What makes a better minibinder for RepA

The target is replication protein RepA from Corynebacterium, or possibly one domain of it.

Target sequence: MRELNKPRSMDIYIWLTVKQYWLAKNNREAYTFTWDMIAANFATSEITSTTQMRDFRRRTKEAIEEVSKVWPNSGIEANTDGVTVTRTAPSVHQKPPRPELD

Starting binder sequence: SARRQRIFNEFFKEQGEALKSDDPEALAAAVQNYARKVGMDEDADMLAEFVKDDPEEFLRLFRPFAEYLAANQ

Computed backbone of the complex, before any changes:
Amino acid sequence: MRELNKPRSMDIYIWLTVKQYWLAKNNREAYTFTWDMIAANFATSEITSTTQMRDFRRRTKEAIEEVSKVWPNSGIEANTDGVTVTRTAPSVHQKPPRPELD
Amino acid sequence: SARRQRIFNEFFKEQGEALKSDDPEALAAAVQNYARKVGMDEDADMLAEFVKDDPEEFLRLFRPFAEYLAANQ
């Protein structure tokens, strides 16, 4: 049995709050972050093989499941293309000028 | 990694009370501190904007996460 990695879940939770804020502020409904973009943010070492990427995606999905226990209906979903964040209902009155972060 | 786990453990030890705070700026400062230590500087900057823009929403999102972490350690 594998213990859940709380640092990865915390990193994703913080990231998700930022992306939800960004979506709301820019009146944007959703954005899909490719697995390469996700790896650039969260991988602790360079991913150079299909096996390494598959393992990274699996661990990321597990961390997303942990986040979902704390934040149900958070709009985060892992899929084949990457991780999609869909804007949830919380209101944020002011919007930044840019629709996404680099 | 062992380094990331060590940063997390130190953060929880040092900032655990701030994670339970009713003051959104204190909570945000603790979360920003963690984010910068793990290299999420741009996210930390955006968190500062978030708490300034909507402090009640910031508390709403981060209080359950802080409580979850405390309950599991």

All structures and effects described here come from computer prediction, not measurement, and real binding may differ.

What happens with L61→Y, in the binder's fourth helix? Predicted affinity stays about the same. Like leucine, tyrosine lies against target T17 and W71 and keeps a backbone hydrogen bond to target Y13. The ring finds no new partner, and L61 stays.

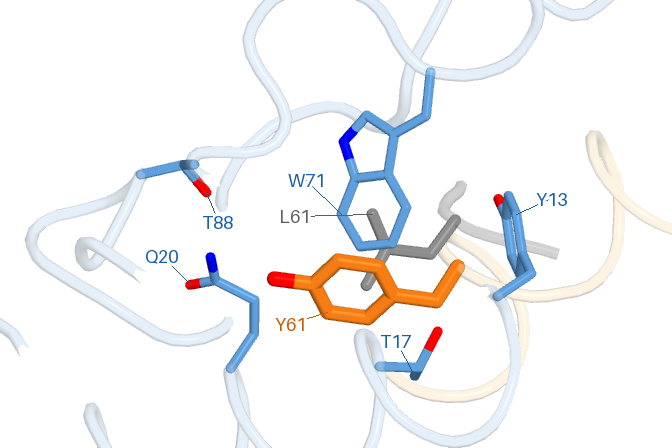
L61→Y near target Y13, T17 and W71, with the old side chain gray, the new one orange and target residues blue. Throughout, dashed lines are the polar contacts of just the one model drawn; the text follows the consensus of the predictions, so the two can differ.

How does the binder fare with Y34→P, L61→F and F65→H together? Predicted affinity falls sharply, and the binder sits differently. Y34, in helix 2, touched target M10, D11 and I14 and hydrogen-bonded to D11; proline, which tends to disrupt helices, keeps none of this. F61 moves to target Q20, Y21 and P90, while H65 leaves target M10 and V70 and hydrogen-bonds to Y13. No single mutation can be blamed, and none is kept.

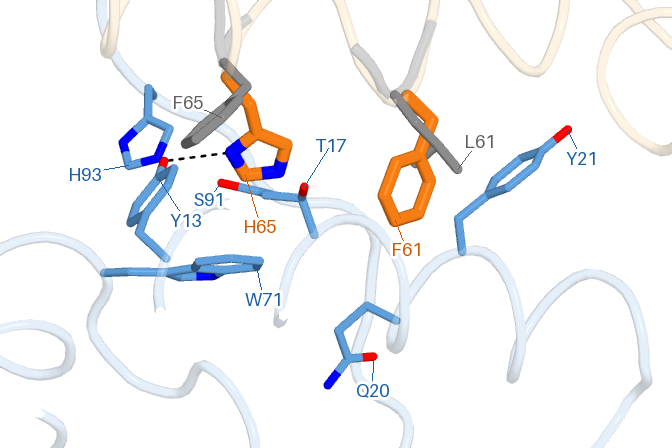
F65→H and L61→F, with the designs overlaid, near target Y13, T17, Y21 and W71.

What about Y34→F, F62→A and Y68→I? They are predicted to weaken binding greatly, and the binder's placement becomes too uncertain to read new contacts. Chemically, the mutations remove Y34's hydroxyl, the F62 ring that covered target Y13, I14 and T17, and the Y68 side chain that hydrogen-bonded to target E66. Any of these losses could matter.

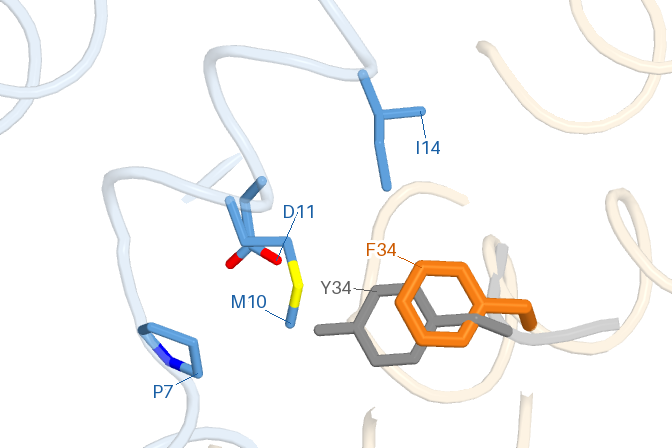
Y34→F beside target P7, M10, D11 and I14.

What follows from pairing Y34→M with F50→L? Predicted affinity drops steeply, again with no reliable placement. Two binder rings are gone, one from beside target M10 and I14, the other from beside target Y21. This design alone cannot separate their effects.

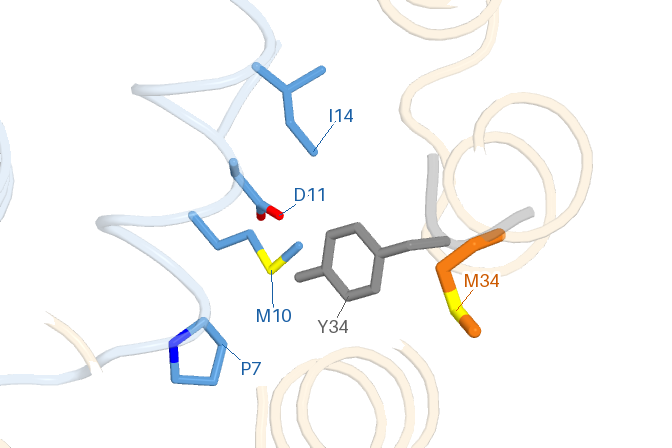
Y34→M, overlaid on the starting complex, near target M10, D11 and I14.

What does L61→F do by itself? It leaves predicted affinity essentially unchanged, so leucine remains. Phenylalanine keeps the contacts with target T17 and W71 and the backbone bond to Y13. The earlier three-mutation loss therefore probably involved Y34→P or F65→H.

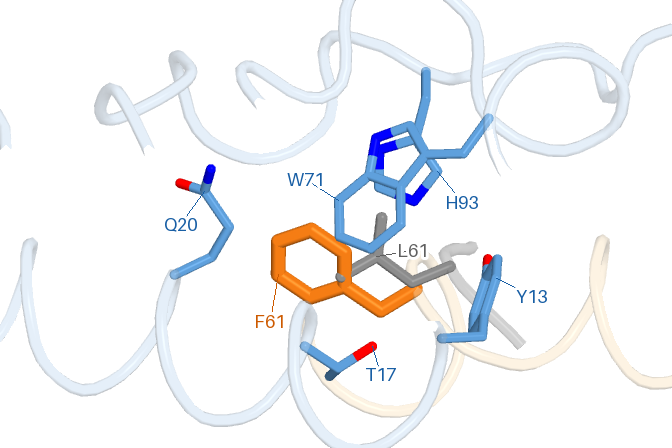
L61→F near target Y13, T17 and W71.

Do A2→K, D53→E and E57→L make a difference? Predicted affinity hardly moves, and they are not adopted. Binder positions 2 and 57 have no lasting contact with the target before or after. In helix 3, the longer E53 touches and hydrogen-bonds to target Y21 just as aspartate did.

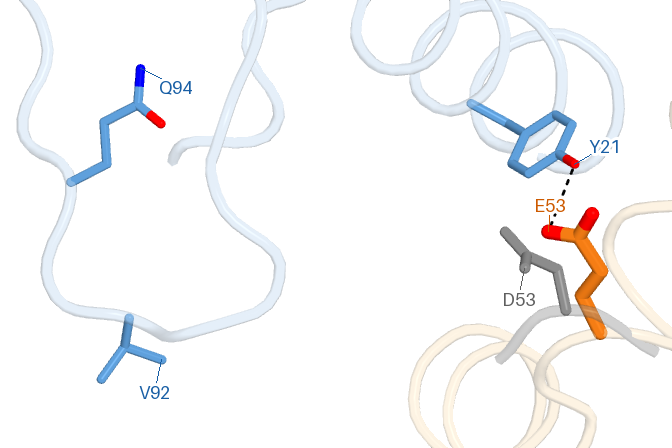
D53→E near target Y21, V92 and Q94.

How do M40→Y and L61→Q compare with the best design so far, still the starting one? They are predicted to weaken binding. M40, in a binder loop, rested against target D11, I14 and W15. Tyrosine gives up I14 and W15, touching target F42 and hydrogen-bonding to D11 and the N41 backbone. The polar Q61 loses target T17. The new hydrogen bonds may not repay the lost nonpolar contact, though either mutation could be responsible.

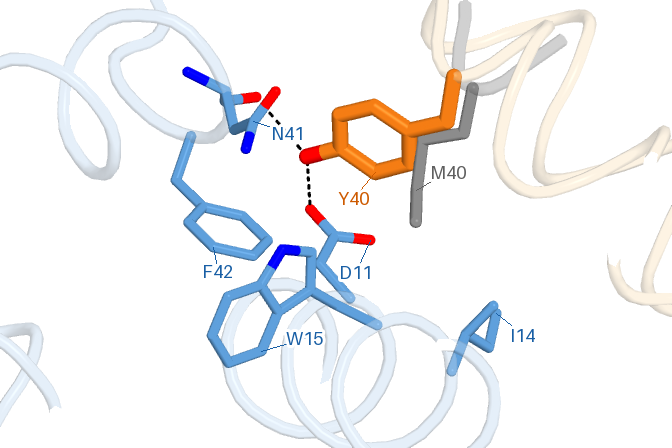
M40→Y among target D11, I14, W15, N41 and F42.

What is the effect of F50→L alone? Predicted affinity holds level, and F50 stays. Leucine still lies against target Y21, so an aromatic partner seems unnecessary there. This points to Y34→M as the likely cause of the steep fall when the two were paired.

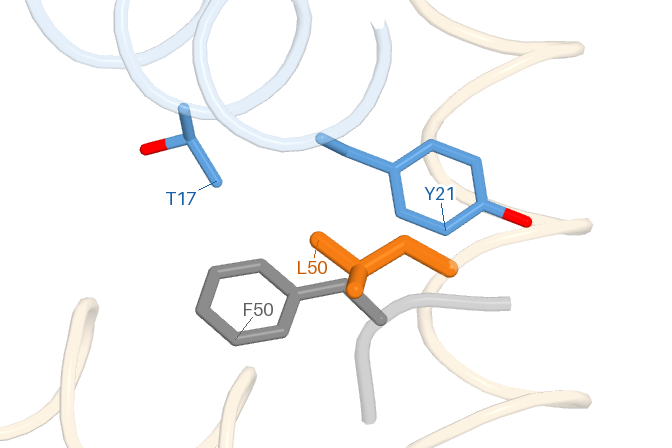
F50→L beside target T17 and Y21.

What comes of E57→K with F62→W, both in helix 4? Predicted affinity rises, making this the best design so far. Tryptophan keeps target Y13 and I14, while binder F58 takes over the contact with target T17. K57 stays clear of the target. The larger ring may cover this nonpolar patch better, but the charge reversal could also contribute. Both mutations carry forward.

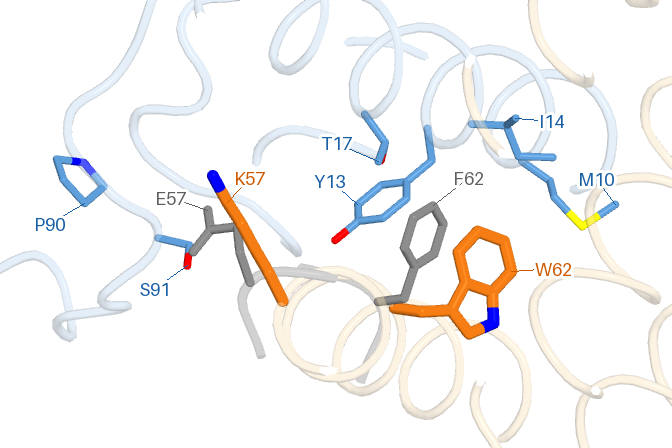
F62→W and E57→K, with target M10, Y13, I14 and T17.

On this new background, what do F11→L and F65→I do? They are predicted to weaken binding severely. Binder L11 no longer reaches target M10, and I65 keeps target M10 and Y13 but loses S9 and V70. The binder shifts, and its Y34 loses the hydrogen bond to target D11. The smaller side chains probably leave the surface around M10 poorly filled, although their shares are unknown.

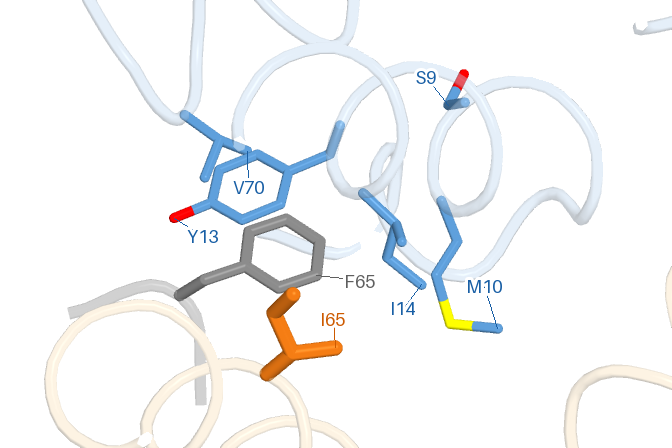
F65→I near target S9, M10, Y13 and V70.

How does L47→F, in helix 3, turn out? There is little change in predicted affinity. Leucine only grazed target V18, whereas phenylalanine meets both T17 and V18. Elsewhere, binder W62 gains a hydrogen bond to T17 as binder F58 loses touch with it. Gains and losses may cancel, and L47 stays.

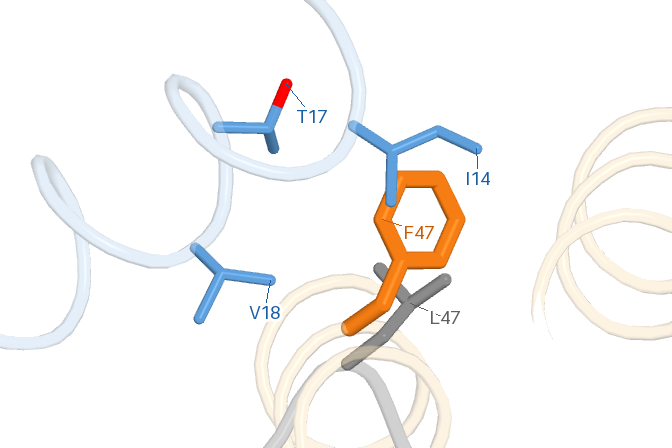
L47→F near target I14, T17 and V18.

What if F8→Y is combined with Y68→L? Predicted affinity falls. In helix 1, Y8 touches target M10 as phenylalanine did. L68 keeps target V70 but loses both the contact and the hydrogen bond with E66. That is the visible cost, though the added hydroxyl at position 8 may also be unwelcome.

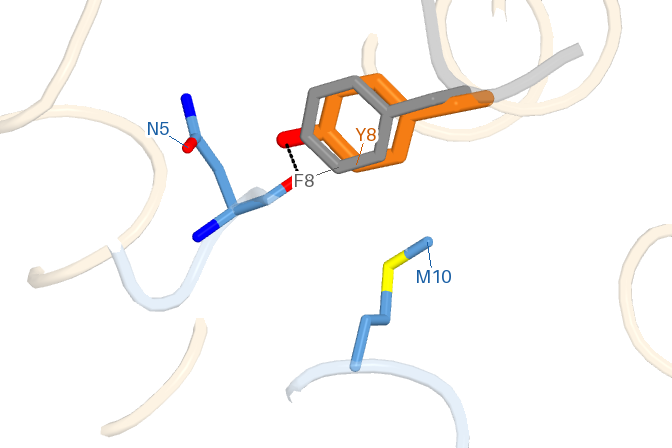
F8→Y near target N5 and M10.

Does N33→D, in helix 2, matter? It is predicted to strengthen binding and joins the best design so far. Neither side chain makes a lasting contact with the target, so direct contacts do not explain the gain. Nearby, binder A35 now touches target I14, and farther off binder M46 reaches target W22, while other contacts disappear. The effect may be indirect.

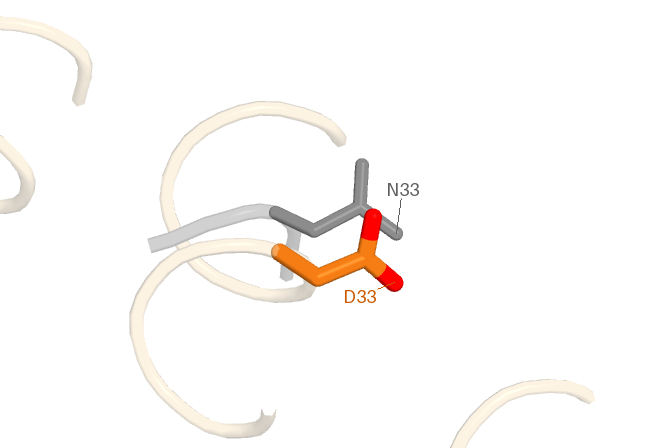
N33→D, with no target residue near enough to be drawn.

What happens when F8→M accompanies Y34→E? Predicted affinity falls a long way. M8 keeps target M10 but loses K6 and P7. E34 still touches target M10 and I14, but replaces the hydrogen bond to D11 with a negative charge close to that aspartate. Binder R4 also loses its salt bridge to D11. Repulsion between the acids is a plausible cause.

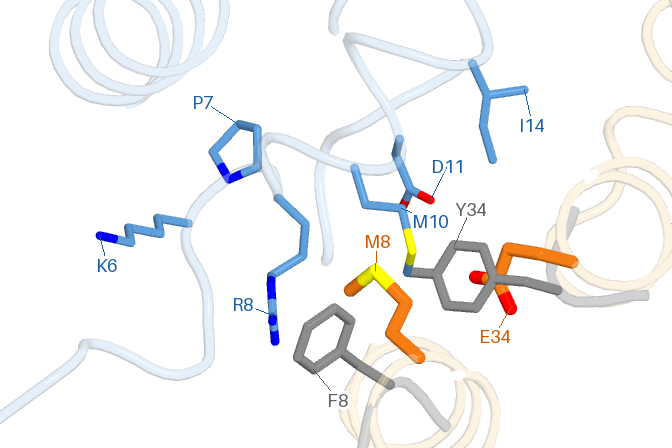
Y34→E and F8→M among target K6, P7, M10, D11 and I14.

And D43→E, in helix 3? Predicted affinity is much the same. Either acid lies against target V18, and the extra length brings no new partner, so D43 is retained.

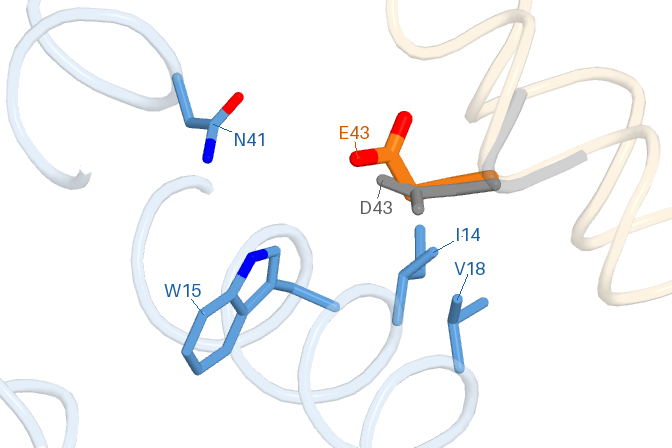
D43→E near target I14, W15 and V18.

Where do V31→Y and L69→M lead? Binding is predicted to weaken. The bulky Y31, in helix 2, touches target M10 instead of I14. In helix 4, L69 touched target K6 and formed a backbone hydrogen bond with it, while methionine holds no contact. Binder N72 also leaves K6. This end of the helix seems to loosen, but either mutation could be the cause.

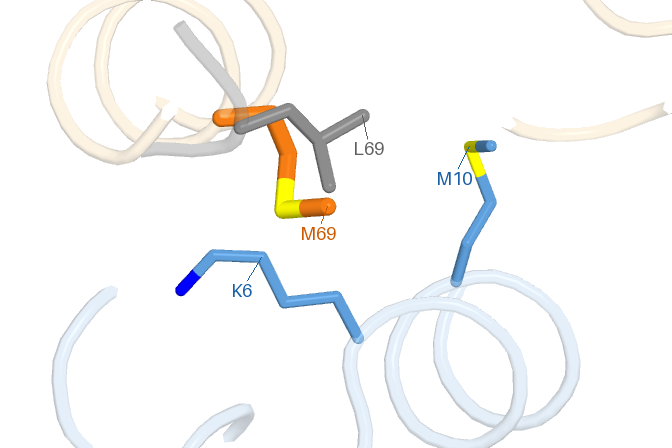
L69→M near target K6 and M10.

What do K57→L and W62→F do together? Predicted affinity falls sharply. F62 touches target Y13, I14 and T17, but lacks the indole NH that lets W62 hydrogen-bond to T17. Binder A35, M46 and L47 each lose a contact too. Position 57 remains out of contact, so losing tryptophan is the likelier explanation, though the two positions have changed together again.

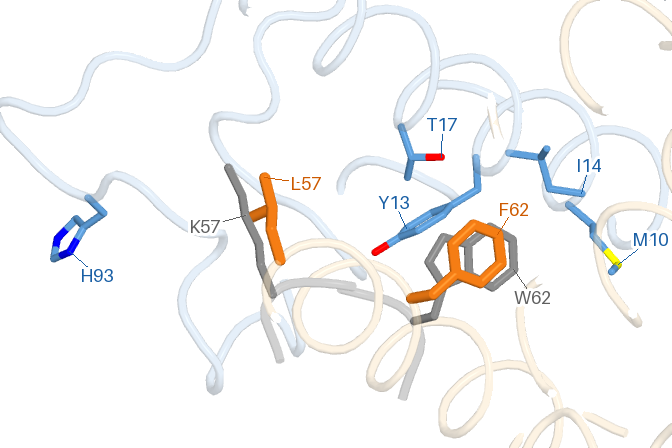
W62→F and K57→L, with target M10, Y13, I14 and T17.

How does helix 1 respond to R4→A, F8→M and F12→L? Predicted affinity rises, and all three enter the best design so far. A4 touches target P7, giving up arginine's salt bridge to D11 and contact with T44. M8 this time keeps target K6, P7 and M10, and position 12 stays out of contact. Binder Y34 loses its hydrogen bond to D11. The contacts do not explain the gain, but they suggest that polar bonds to D11 are dispensable, and that Y34→E was the main problem in its pairing with F8→M.

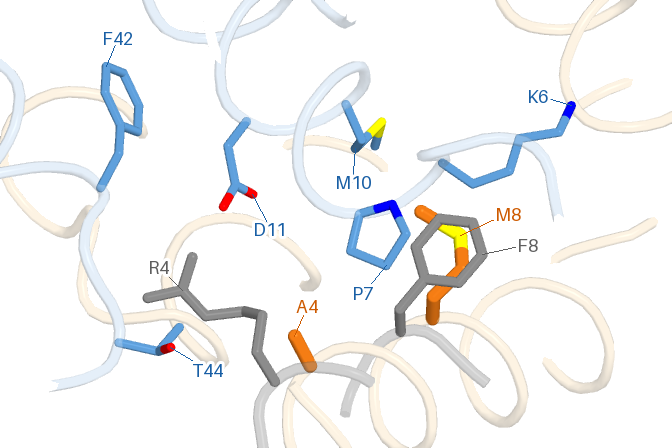
F8→M and R4→A near target K6, P7, M10, D11 and T44.

What about M40→R, R60→A and L61→I? Predicted affinity is about level, and they are not kept. R40 trades target I14 and W15 for F42, a salt bridge to D11 and a hydrogen bond to the N41 backbone. I61 swaps target T17 for contact with Y13, keeping W71, and position 60 stays clear. The salt bridge may offset the lost packing, which could explain why this design fares better than the one with tyrosine at 40.

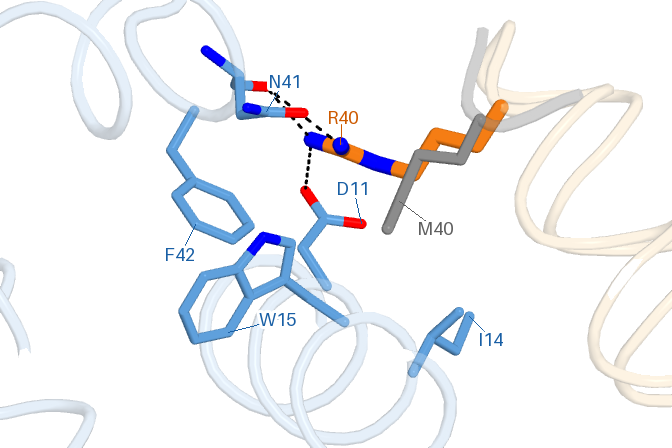
M40→R among target D11, I14, W15, N41 and F42.

The best design overall carries R4→A, F8→M, F12→L, N33→D, E57→K and F62→W. It is predicted to bind far more strongly than the starting design, with a confidently modelled interface.

Final binder sequence: SARAQRIMNEFLKEQGEALKSDDPEALAAAVQDYARKVGMDEDADMLAEFVKDDPEKFLRLWRPFAEYLAANQ

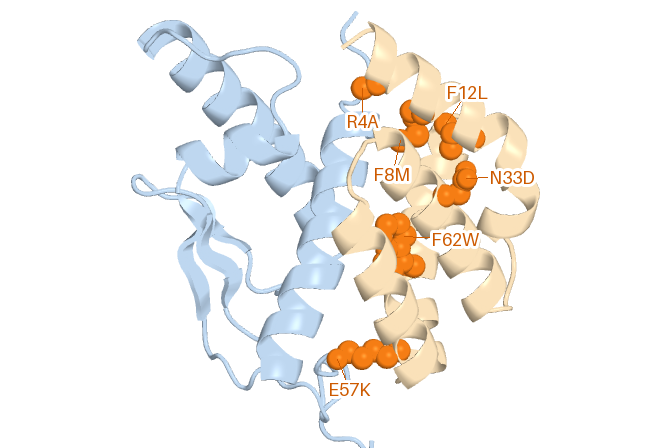
The final complex, with the target pale blue, the binder pale orange and side chains that differ from the start as orange spheres.

The predictions favor a binder that covers the largely nonpolar helical face formed by target M10, Y13, I14, T17, V18 and Y21. Large aromatic side chains appear to carry the center: binder W62 against M10, Y13 and I14 with a hydrogen bond to T17, Y34 against M10 and I14, and F65 against S9, M10, Y13 and V70. Every design replacing Y34 or F65 falls sharply in predicted affinity, although each carries other mutations too. On similarly shared evidence, the predictions favor keeping binder F11, V31, Y68 and L69.

Other positions appear more forgiving. Binder 47 and 50 accept leucine or phenylalanine, 61 accepts either of these or tyrosine, and 43 and 53 accept either acid. Methionine serves at 8 and 40, and binder E49 forms a salt bridge with target K25. D33 is favored despite lying outside the interface, and A4, L12 and K57 come with improved designs without separate credit.

The predictions argue against shrinking the central rings, putting proline in helix 2 at position 34, or placing an acid there beside target D11. They give little reason to trade nonpolar coverage for extra polar bonds to D11.